The target is a thioredoxin-dependent peroxiredoxin from an Ignavibacteriales bacterium.

Target sequence: MIGMEVENFQLTDQFNNKFDLYENLQQDILLAFYPKDNSPVCTKQLVDYSLNQQELLKFGIKIVGINIEPVESHRSFCANNKIDYPVLSDPDKKVSKYFEAVNFINQNKRKLVLVGKDKKVKFERSSLPMFFVDTRQLLNDLRKTQLL

Starting minibinder: GRLTAAERVLIFLDLAEGSPDRFVRAFRRARRRGHDDADLLAALERVFDEQPDLGDRERAAEREILRRLR

Predicted complex (target, then binder):
Amino acid sequence: MIGMEVENFQLTDQFNNKFDLYENLQQDILLAFYPKDNSPVCTKQLVDYSLNQQELLKFGIKIVGINIEPVESHRSFCANNKIDYPVLSDPDKKVSKYFEAVNFINQNKRKLVLVGKDKKVKFERSSLPMFFVDTRQLLNDLRKTQLL
Amino acid sequence: GRLTAAERVLIFLDLAEGSPDRFVRAFRRARRRGHDDADLLAALERVFDEQPDLGDRERAAEREILRRLR
């Protein structure tokens, strides 16, 4: 998808607020698609991004989580783990499918997509369910490809 | 409800937390509990085949897991 101009979308976050992609593109947006709330690997991933949120913001990157689970699941998951960036509910799977983040049984894959302020995909990376790309590895990968 | 083979594979991968050994042990345990080896292995192979943009760490883990389970 790198270099592709993405369509706008609107989804609901864990606080029942609307997230509109284009309205948030004053910064680069890291879309973090993840399989399931409360899984051990997903928890480690989203907590790592929460602990490193200020580092990402220094590079003009805002983190947003997405999966197909309902708002109520995200509210509990984020409250229990002190995740304060938006975590979006995609129950129709439209956004997840658009970004190629759905597997053959219609569940979310673990996939990162960086959308630039120009609405274009700058970076994408998939992971197996047993691994995730933490903030340190993400920033190293972005430096290697000169996207910082 | 009843978990499919694919759903169980995805759970085992998540619970392995980056350890091929933990995954292989969980997978072998599930096969011993009366599930068809071909069904569970086919699901695993399909899960791996859907990830064309993986890094070197993931590719090495896939090779090691399949080597031990095929």

The structures and binding effects described here all come from prediction, not measurement.

The first step makes Leu10→Ile, Glu17→Gln and Gln51→Val in the binder. Leu10, in helix 1, touches the target's Ile105; in the loops, Glu17 forms a salt bridge with target Lys44 and Gln51 rests on target Leu128. Would these substitutions tighten or loosen the predicted grip? Tighten it, making this variant the incumbent, the design to beat. Ile10 adds target Pro129, Gln17 hydrogen-bonds to Lys44, and Val51 spreads across target Ser126, Ser127 and Leu128. Broader nonpolar packing may explain the shared gain.

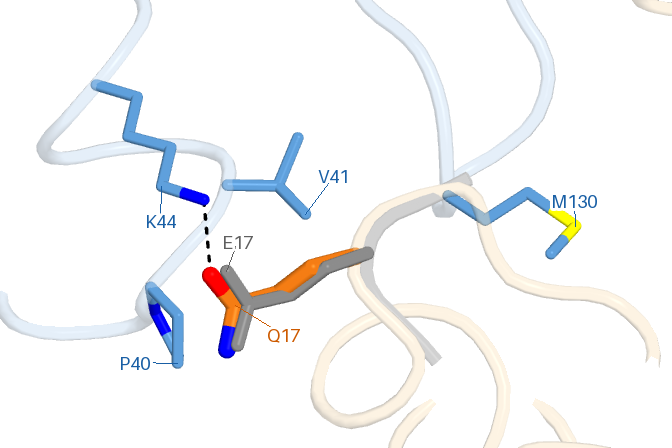
Glu17→Gln beside target Pro40, Val41 and Lys44, with the old side chain gray, the new one orange and target residues blue. Each close-up shows one of several predicted models, with close polar atoms joined by dashes; the discussion ignores those that don't recur across predictions.

Next come Ala43→Leu and Glu50→Val in helix 3. Ala43 grazes the target's Phe104, while Glu50 hydrogen-bonds to that residue's backbone and, through its own backbone, to target Lys109. Do they reduce predicted affinity? Yes, sharply. No reliable complex emerges. Valine cannot make a side-chain hydrogen bond, and leucine may crowd the site.

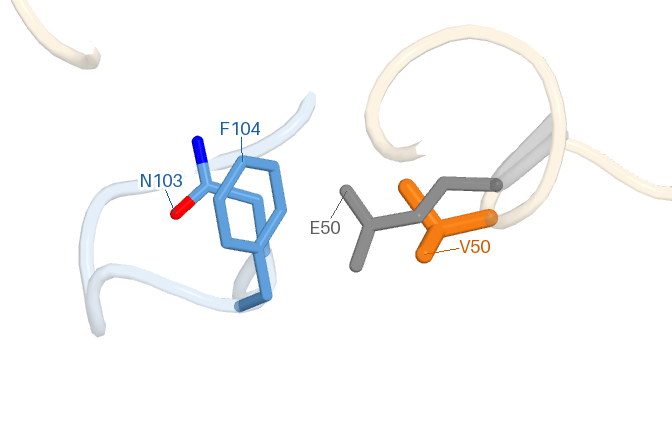
Glu50→Val near target Asn103 and Phe104.

Arg46→Met and Arg57→Trp replace arginines in helices 3 and 4 that lie against the target's Phe104 and Phe131, respectively. Is modelled binding impaired? Yes, severely, and the binder's position becomes uncertain. These rings may suit a flexible, charged neighbor better than a purely hydrophobic one.

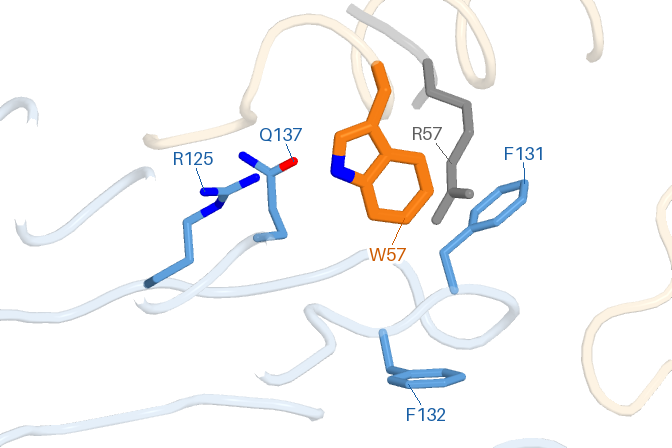
Arg57→Trp with target Arg125, Phe131, Phe132 and Gln137.

Leu13→Glu and Leu15→Glu alter helix 1, where Leu13 touches the target's Pro129 and Met130, and Leu15 its Pro40. Would ordering this variant give a better binder than the incumbent? No, a far worse one is predicted, with no dependable pose. Burying charges against nonpolar residues is probably costly.

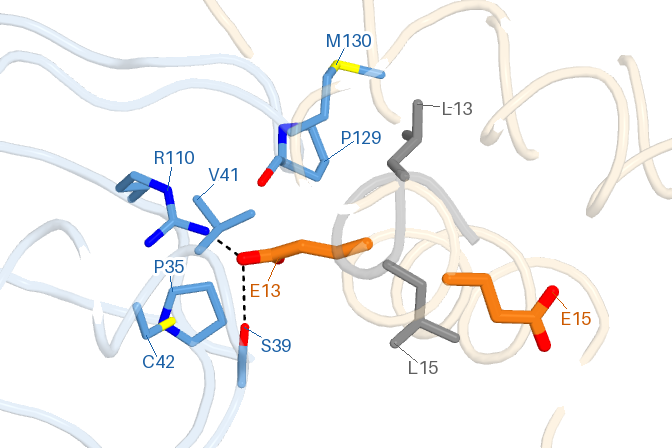
Leu13→Glu and Leu15→Glu near target Val41, Pro129 and Met130.

Another step combines Leu13→Ile, Pro20→Phe and Gly55→Glu. Leu13 meets the target's Pro129 and Met130, Pro20 in helix 2 brushes Met130, and loop residue Gly55 skims target Arg125. Is this variant predicted to bind less well than the incumbent? Yes, much weaker binding is predicted. No convincing placement is found. Replacing proline and glycine could disturb the binder's shape, as could a β-branched residue within helix 1.

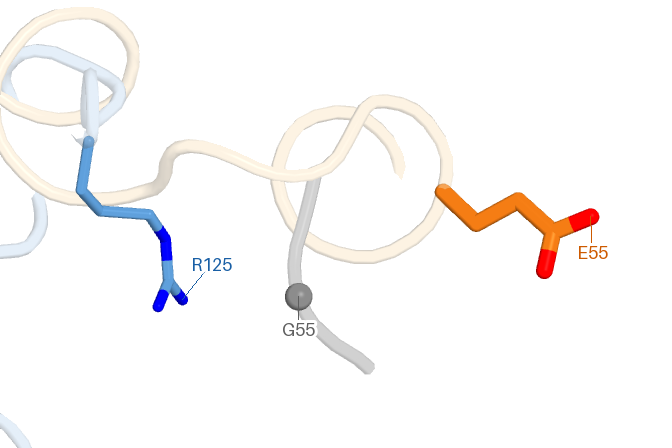
Gly55→Glu near target Arg125, with the variant laid onto the earlier pose.

Consider Leu15→Ser with Gln17→His. Both original residues touch the target's Pro40, and Gln17 also reaches its Val41 and Lys44. Which word fits the predicted binding, stronger or weaker? Weaker. Ser15 makes no lasting contact, and His17 keeps the Lys44 hydrogen bond but leaves Val41. Thinner coverage of this hydrophobic patch is the likely cost.

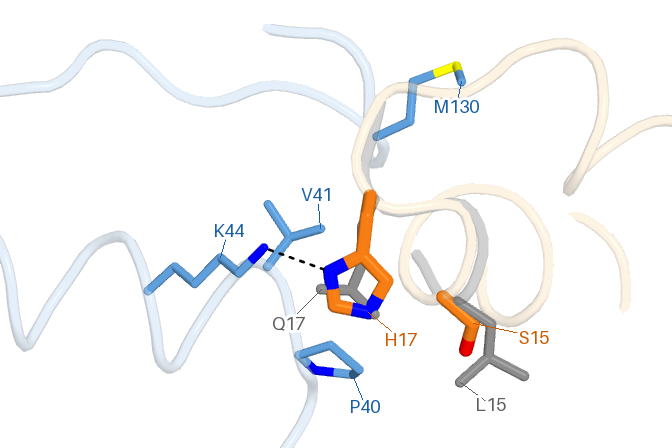
Gln17→His and Leu15→Ser by target Pro40, Val41 and Lys44.

Gln17→Glu and Ser19→Asp add acids to the loop after helix 1, where Gln17 hydrogen-bonds to the target's Lys44 and Ser19 grazes its Met130. Would the modelled grip tighten or loosen? Neither, likely, so the incumbent stays. Glu17 restores the Lys44 salt bridge, Asp19 remains peripheral, and binder Glu58 pairs with target Arg125. Lys44 seems content with either an amide or an acid.

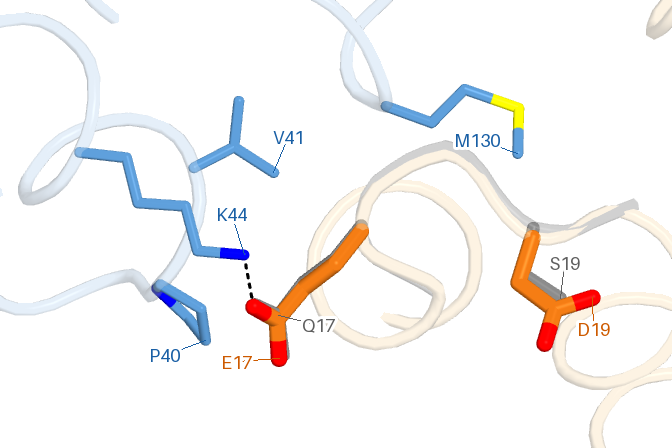
Gln17→Glu and Ser19→Asp with target Pro40, Val41, Lys44 and Met130.

Now take Arg8→Leu and Leu13→Gln in helix 1. Arg8 has no steady partner on the target, whereas Leu13 lies against its Pro129 and Met130. Is computed affinity reduced? No, it rises, and this becomes the incumbent. Leu8 stays off the interface, Gln13 keeps both contacts, and binder Glu58 gains a salt bridge to target Arg125. Glutamine may offer packing plus an uncharged polar tip, though Leu8 could also contribute.

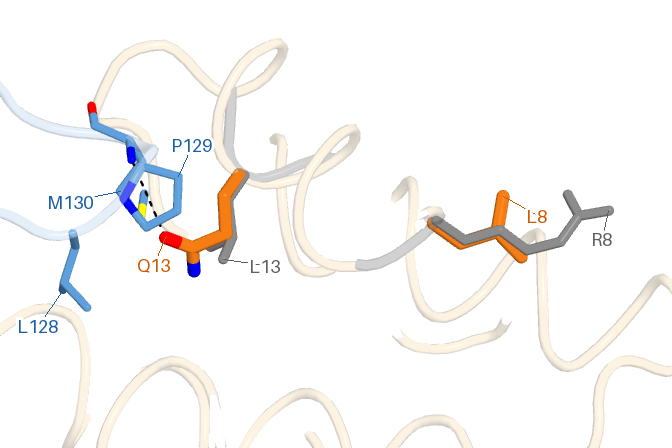
Leu13→Gln and Arg8→Leu, with target Leu128, Pro129 and Met130.

Glu50→Tyr, Arg57→Phe and Glu58→Phe introduce aromatic rings. Glu50 bonds to the backbone of target Phe104. In helix 4, Arg57 and Glu58 touch target Phe131, and Glu58 also engages target Arg125 and the Leu128 backbone. Is predicted binding impaired? Yes, heavily. The binder has no trustworthy pose, perhaps because bulky rings cannot reproduce the glutamates' polar contacts.

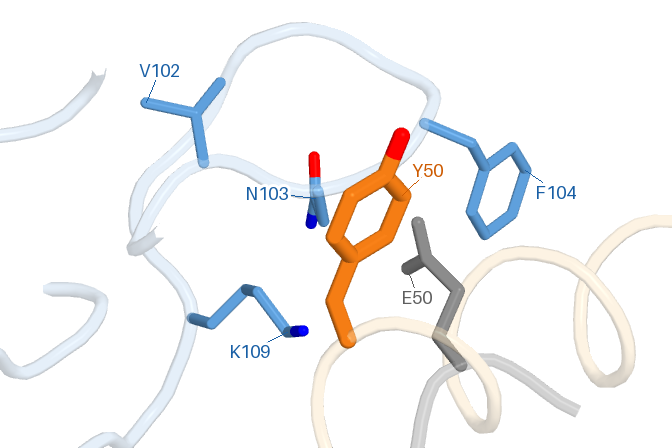
Glu50→Tyr near target Asn103, Phe104 and Lys109, overlaid on the earlier pose.

In Ala6→Asn with Glu58→Leu, the helix 1 alanine touches the target's Phe104 and Ile105, and the glutamate holds its Arg125 and Leu128 backbone. Would ordering this yield a better binder? No, the prediction is far worse, without a credible complex. Leucine forfeits the polar bonds, and asparagine may fit poorly against a greasy surface.

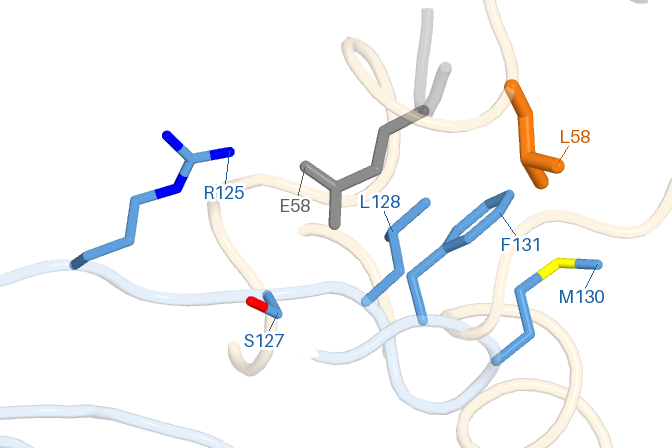
Glu58→Leu near target Arg125, Leu128 and Phe131, superimposed on the earlier pose.

Phe48→Tyr and Glu58→Gln change two residues that contact the target's Leu128, the first from helix 3. Would this variant be expected to bind less well than the incumbent? Yes, far weaker binding is expected, with the docking unresolved. Even these conservative substitutions may remove a needed charge or put a hydroxyl where it cannot fit.

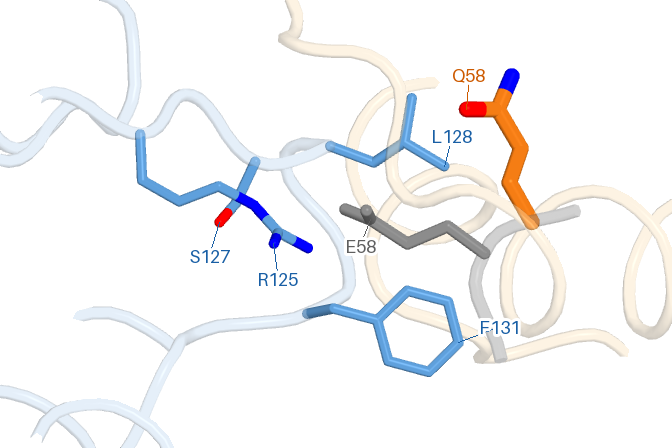
Glu58→Gln with target Arg125, Leu128 and Phe131, placed on the earlier pose.

Gln13→Leu and Asp14→His affect neighbors in helix 1. Gln13 touches the target's Pro129 and Met130; Asp14 hydrogen-bonds to its Ser39 and Val41 backbone and forms a salt bridge with its Arg110. Is the expected binding stronger or weaker? Weaker. Leu13 retains only Pro129, and His14 exchanges the polar network for packing on target Pro35 and Pro129. That lost network probably matters, although position 13 also reverts.

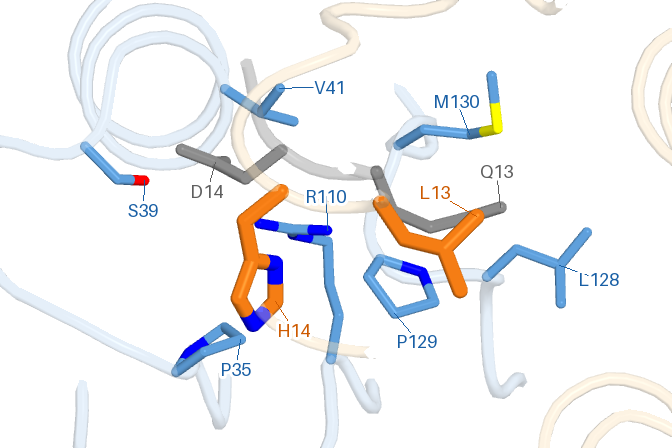
Asp14→His and Gln13→Leu among target Ser39, Val41, Arg110 and Pro129.

Val51→Ile and Ala61→Met enlarge a loop residue lying along target Ser126 to Leu128 and a helix 4 residue touching target Phe131. Would the predicted grip tighten or loosen? Loosen, by a lot. Ile51 keeps its partners and Met61 adds target Met130, while binder Glu50 loses its backbone bond to target Lys109. Crowding is possible, but the contacts hardly explain so large a drop.

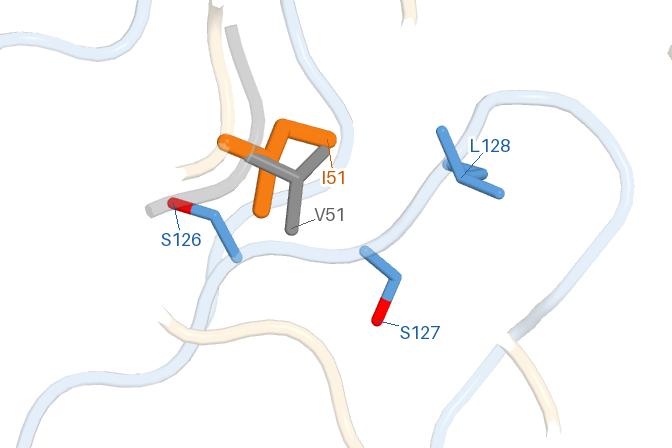
Val51→Ile along target Ser126, Ser127 and Leu128.

Glu7→Gln and Gly55→Ser sit at the margins: Glu7, in helix 1, brushes the target's Ile105 and Gln107, and Gly55 its Arg125. Do they reduce predicted affinity? No, they raise it, giving a new incumbent. Both contacts remain glancing and leave the gain unexplained.

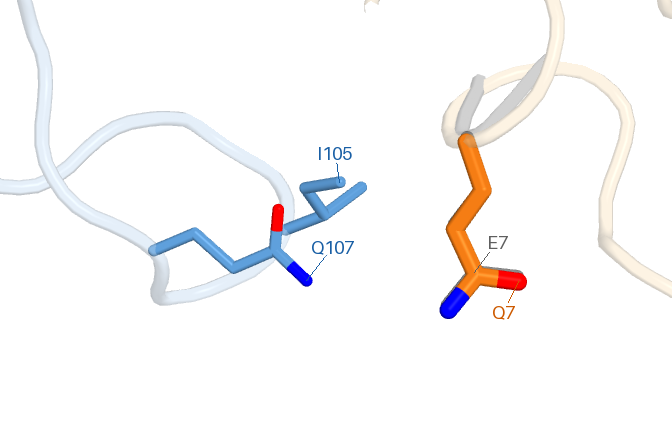
Glu7→Gln beside target Ile105 and Gln107.

Ala6→Gly, Ile11→Ala and Val47→Thr come together. Ala6 touches the target's Phe104, Ile11 in helix 1 has no stable target contact, and Val47 in helix 3 meets target Phe104 and Pro129. Is modelled binding impaired? No, it is about preserved, and the incumbent stands. Gly6 only grazes the target and Thr47 loses Pro129, but binder Ile10 and Ala43 settle against Phe104, perhaps compensating.

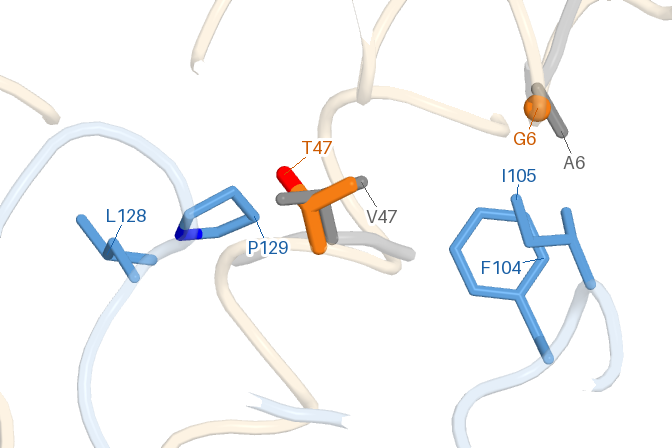
Val47→Thr and Ala6→Gly near target Phe104, Ile105 and Pro129.

Suppose only Ile11→Ala and Val47→Thr are made, again changing a noncontacting residue and one against target Phe104 and Pro129. Would ordering this give a better binder? No, a predicted equivalent, which is not kept. Thr47 holds Phe104, probably by mimicking valine's shape, and binder Ile10 picks up Pro129. Comparison with the previous step suggests that Ala6→Gly costs little in this setting.

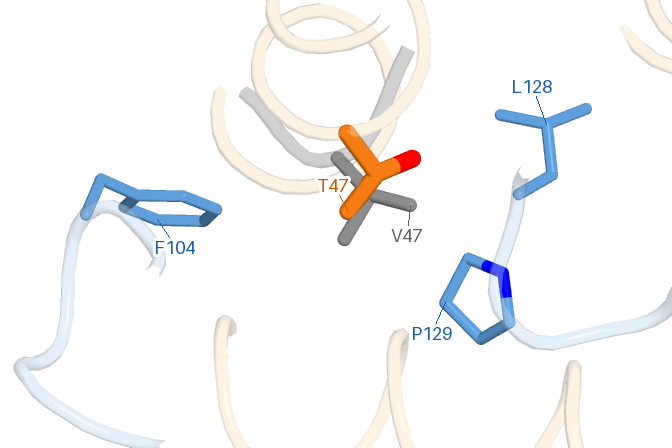
Val47→Thr with target Phe104, Leu128 and Pro129.

Gly18→Glu, Val47→Arg and Glu58→Lys all change charge. Loop residue Gly18 bonds backbone to backbone with target Met130, Val47 touches target Phe104 and Pro129, and Glu58 bonds to the backbone of target Leu128. Would one anticipate lower predicted affinity than the incumbent's? Yes, much lower, with no secure pose. The loop may need glycine's flexibility, arginine may overfill a nonpolar site, and lysine cannot accept a hydrogen bond as glutamate does.

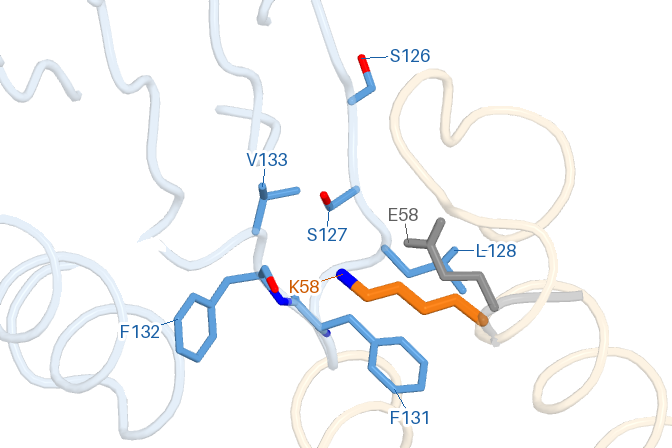
Glu58→Lys near target Ser127, Leu128 and Phe131, mapped onto the earlier pose.

Ala6→Gly and Gln7→Glu change helix 1, where Ala6 touches the target's Phe104 and Gln7 skims its Ile105 and Gln107. Stronger or weaker, by prediction? Far weaker. Neither new residue keeps a steady contact. Each was tolerated in another design, so the combination may unsettle this end of the helix, though that is uncertain.

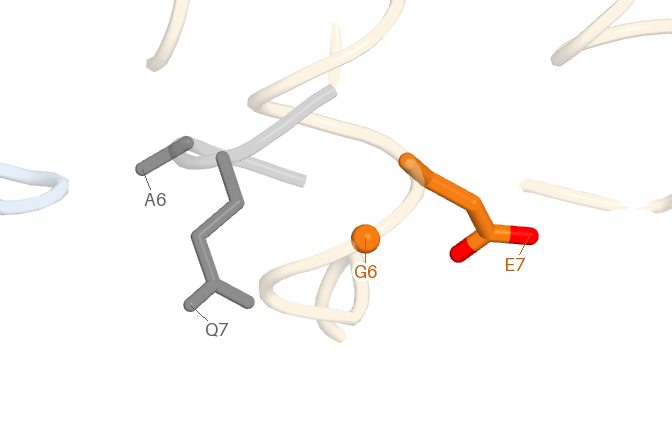
Ala6→Gly and Gln7→Glu, with the old binder laid onto the new pose and no target residue close enough to draw.

The best design overall carries Glu7→Gln, Arg8→Leu, Leu10→Ile, Leu13→Gln, Glu17→Gln, Gln51→Val and Gly55→Ser. It is predicted to bind far better than the start, through a confidently modelled interface.

Final sequence: GRLTAAQLVIIFQDLAQGSPDRFVRAFRRARRRGHDDADLLAALERVFDEVPDLSDRERAAEREILRRLR

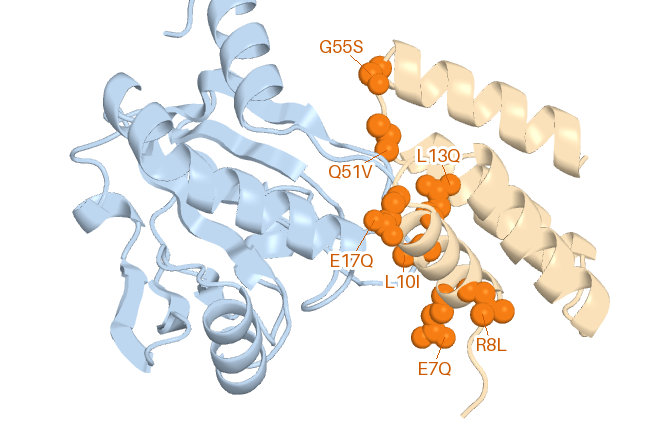
The final complex, with the target pale blue, the binder pale orange and side chains differing from the start as orange spheres.

The predictions favor close, modestly sized packing on the target's nonpolar patches. Binder Ala6, Ile10 and Val47 (or threonine) cover target Phe104 and Ile105; Leu15 covers Pro40; Phe48, Val51 and Leu54 cover Leu128; and Ala61 meets Phe131. Binder Arg46 and Arg57 lie against the two target phenylalanines.

They also favor well-placed polar groups: binder Asp14 for target Ser39, Val41 and Arg110, glutamine or glutamate at 17 for Lys44, Gln13 and Gly18 for the Met130 backbone, and Glu50 and Glu58 for the backbones of Phe104 and Leu128. Since substitutions always came in groups, individual preferences remain inferences. The predictions argue against replacing Asp14, Glu50 or Glu58, putting new charges on nonpolar patches, and adding bulk where the fit is already close.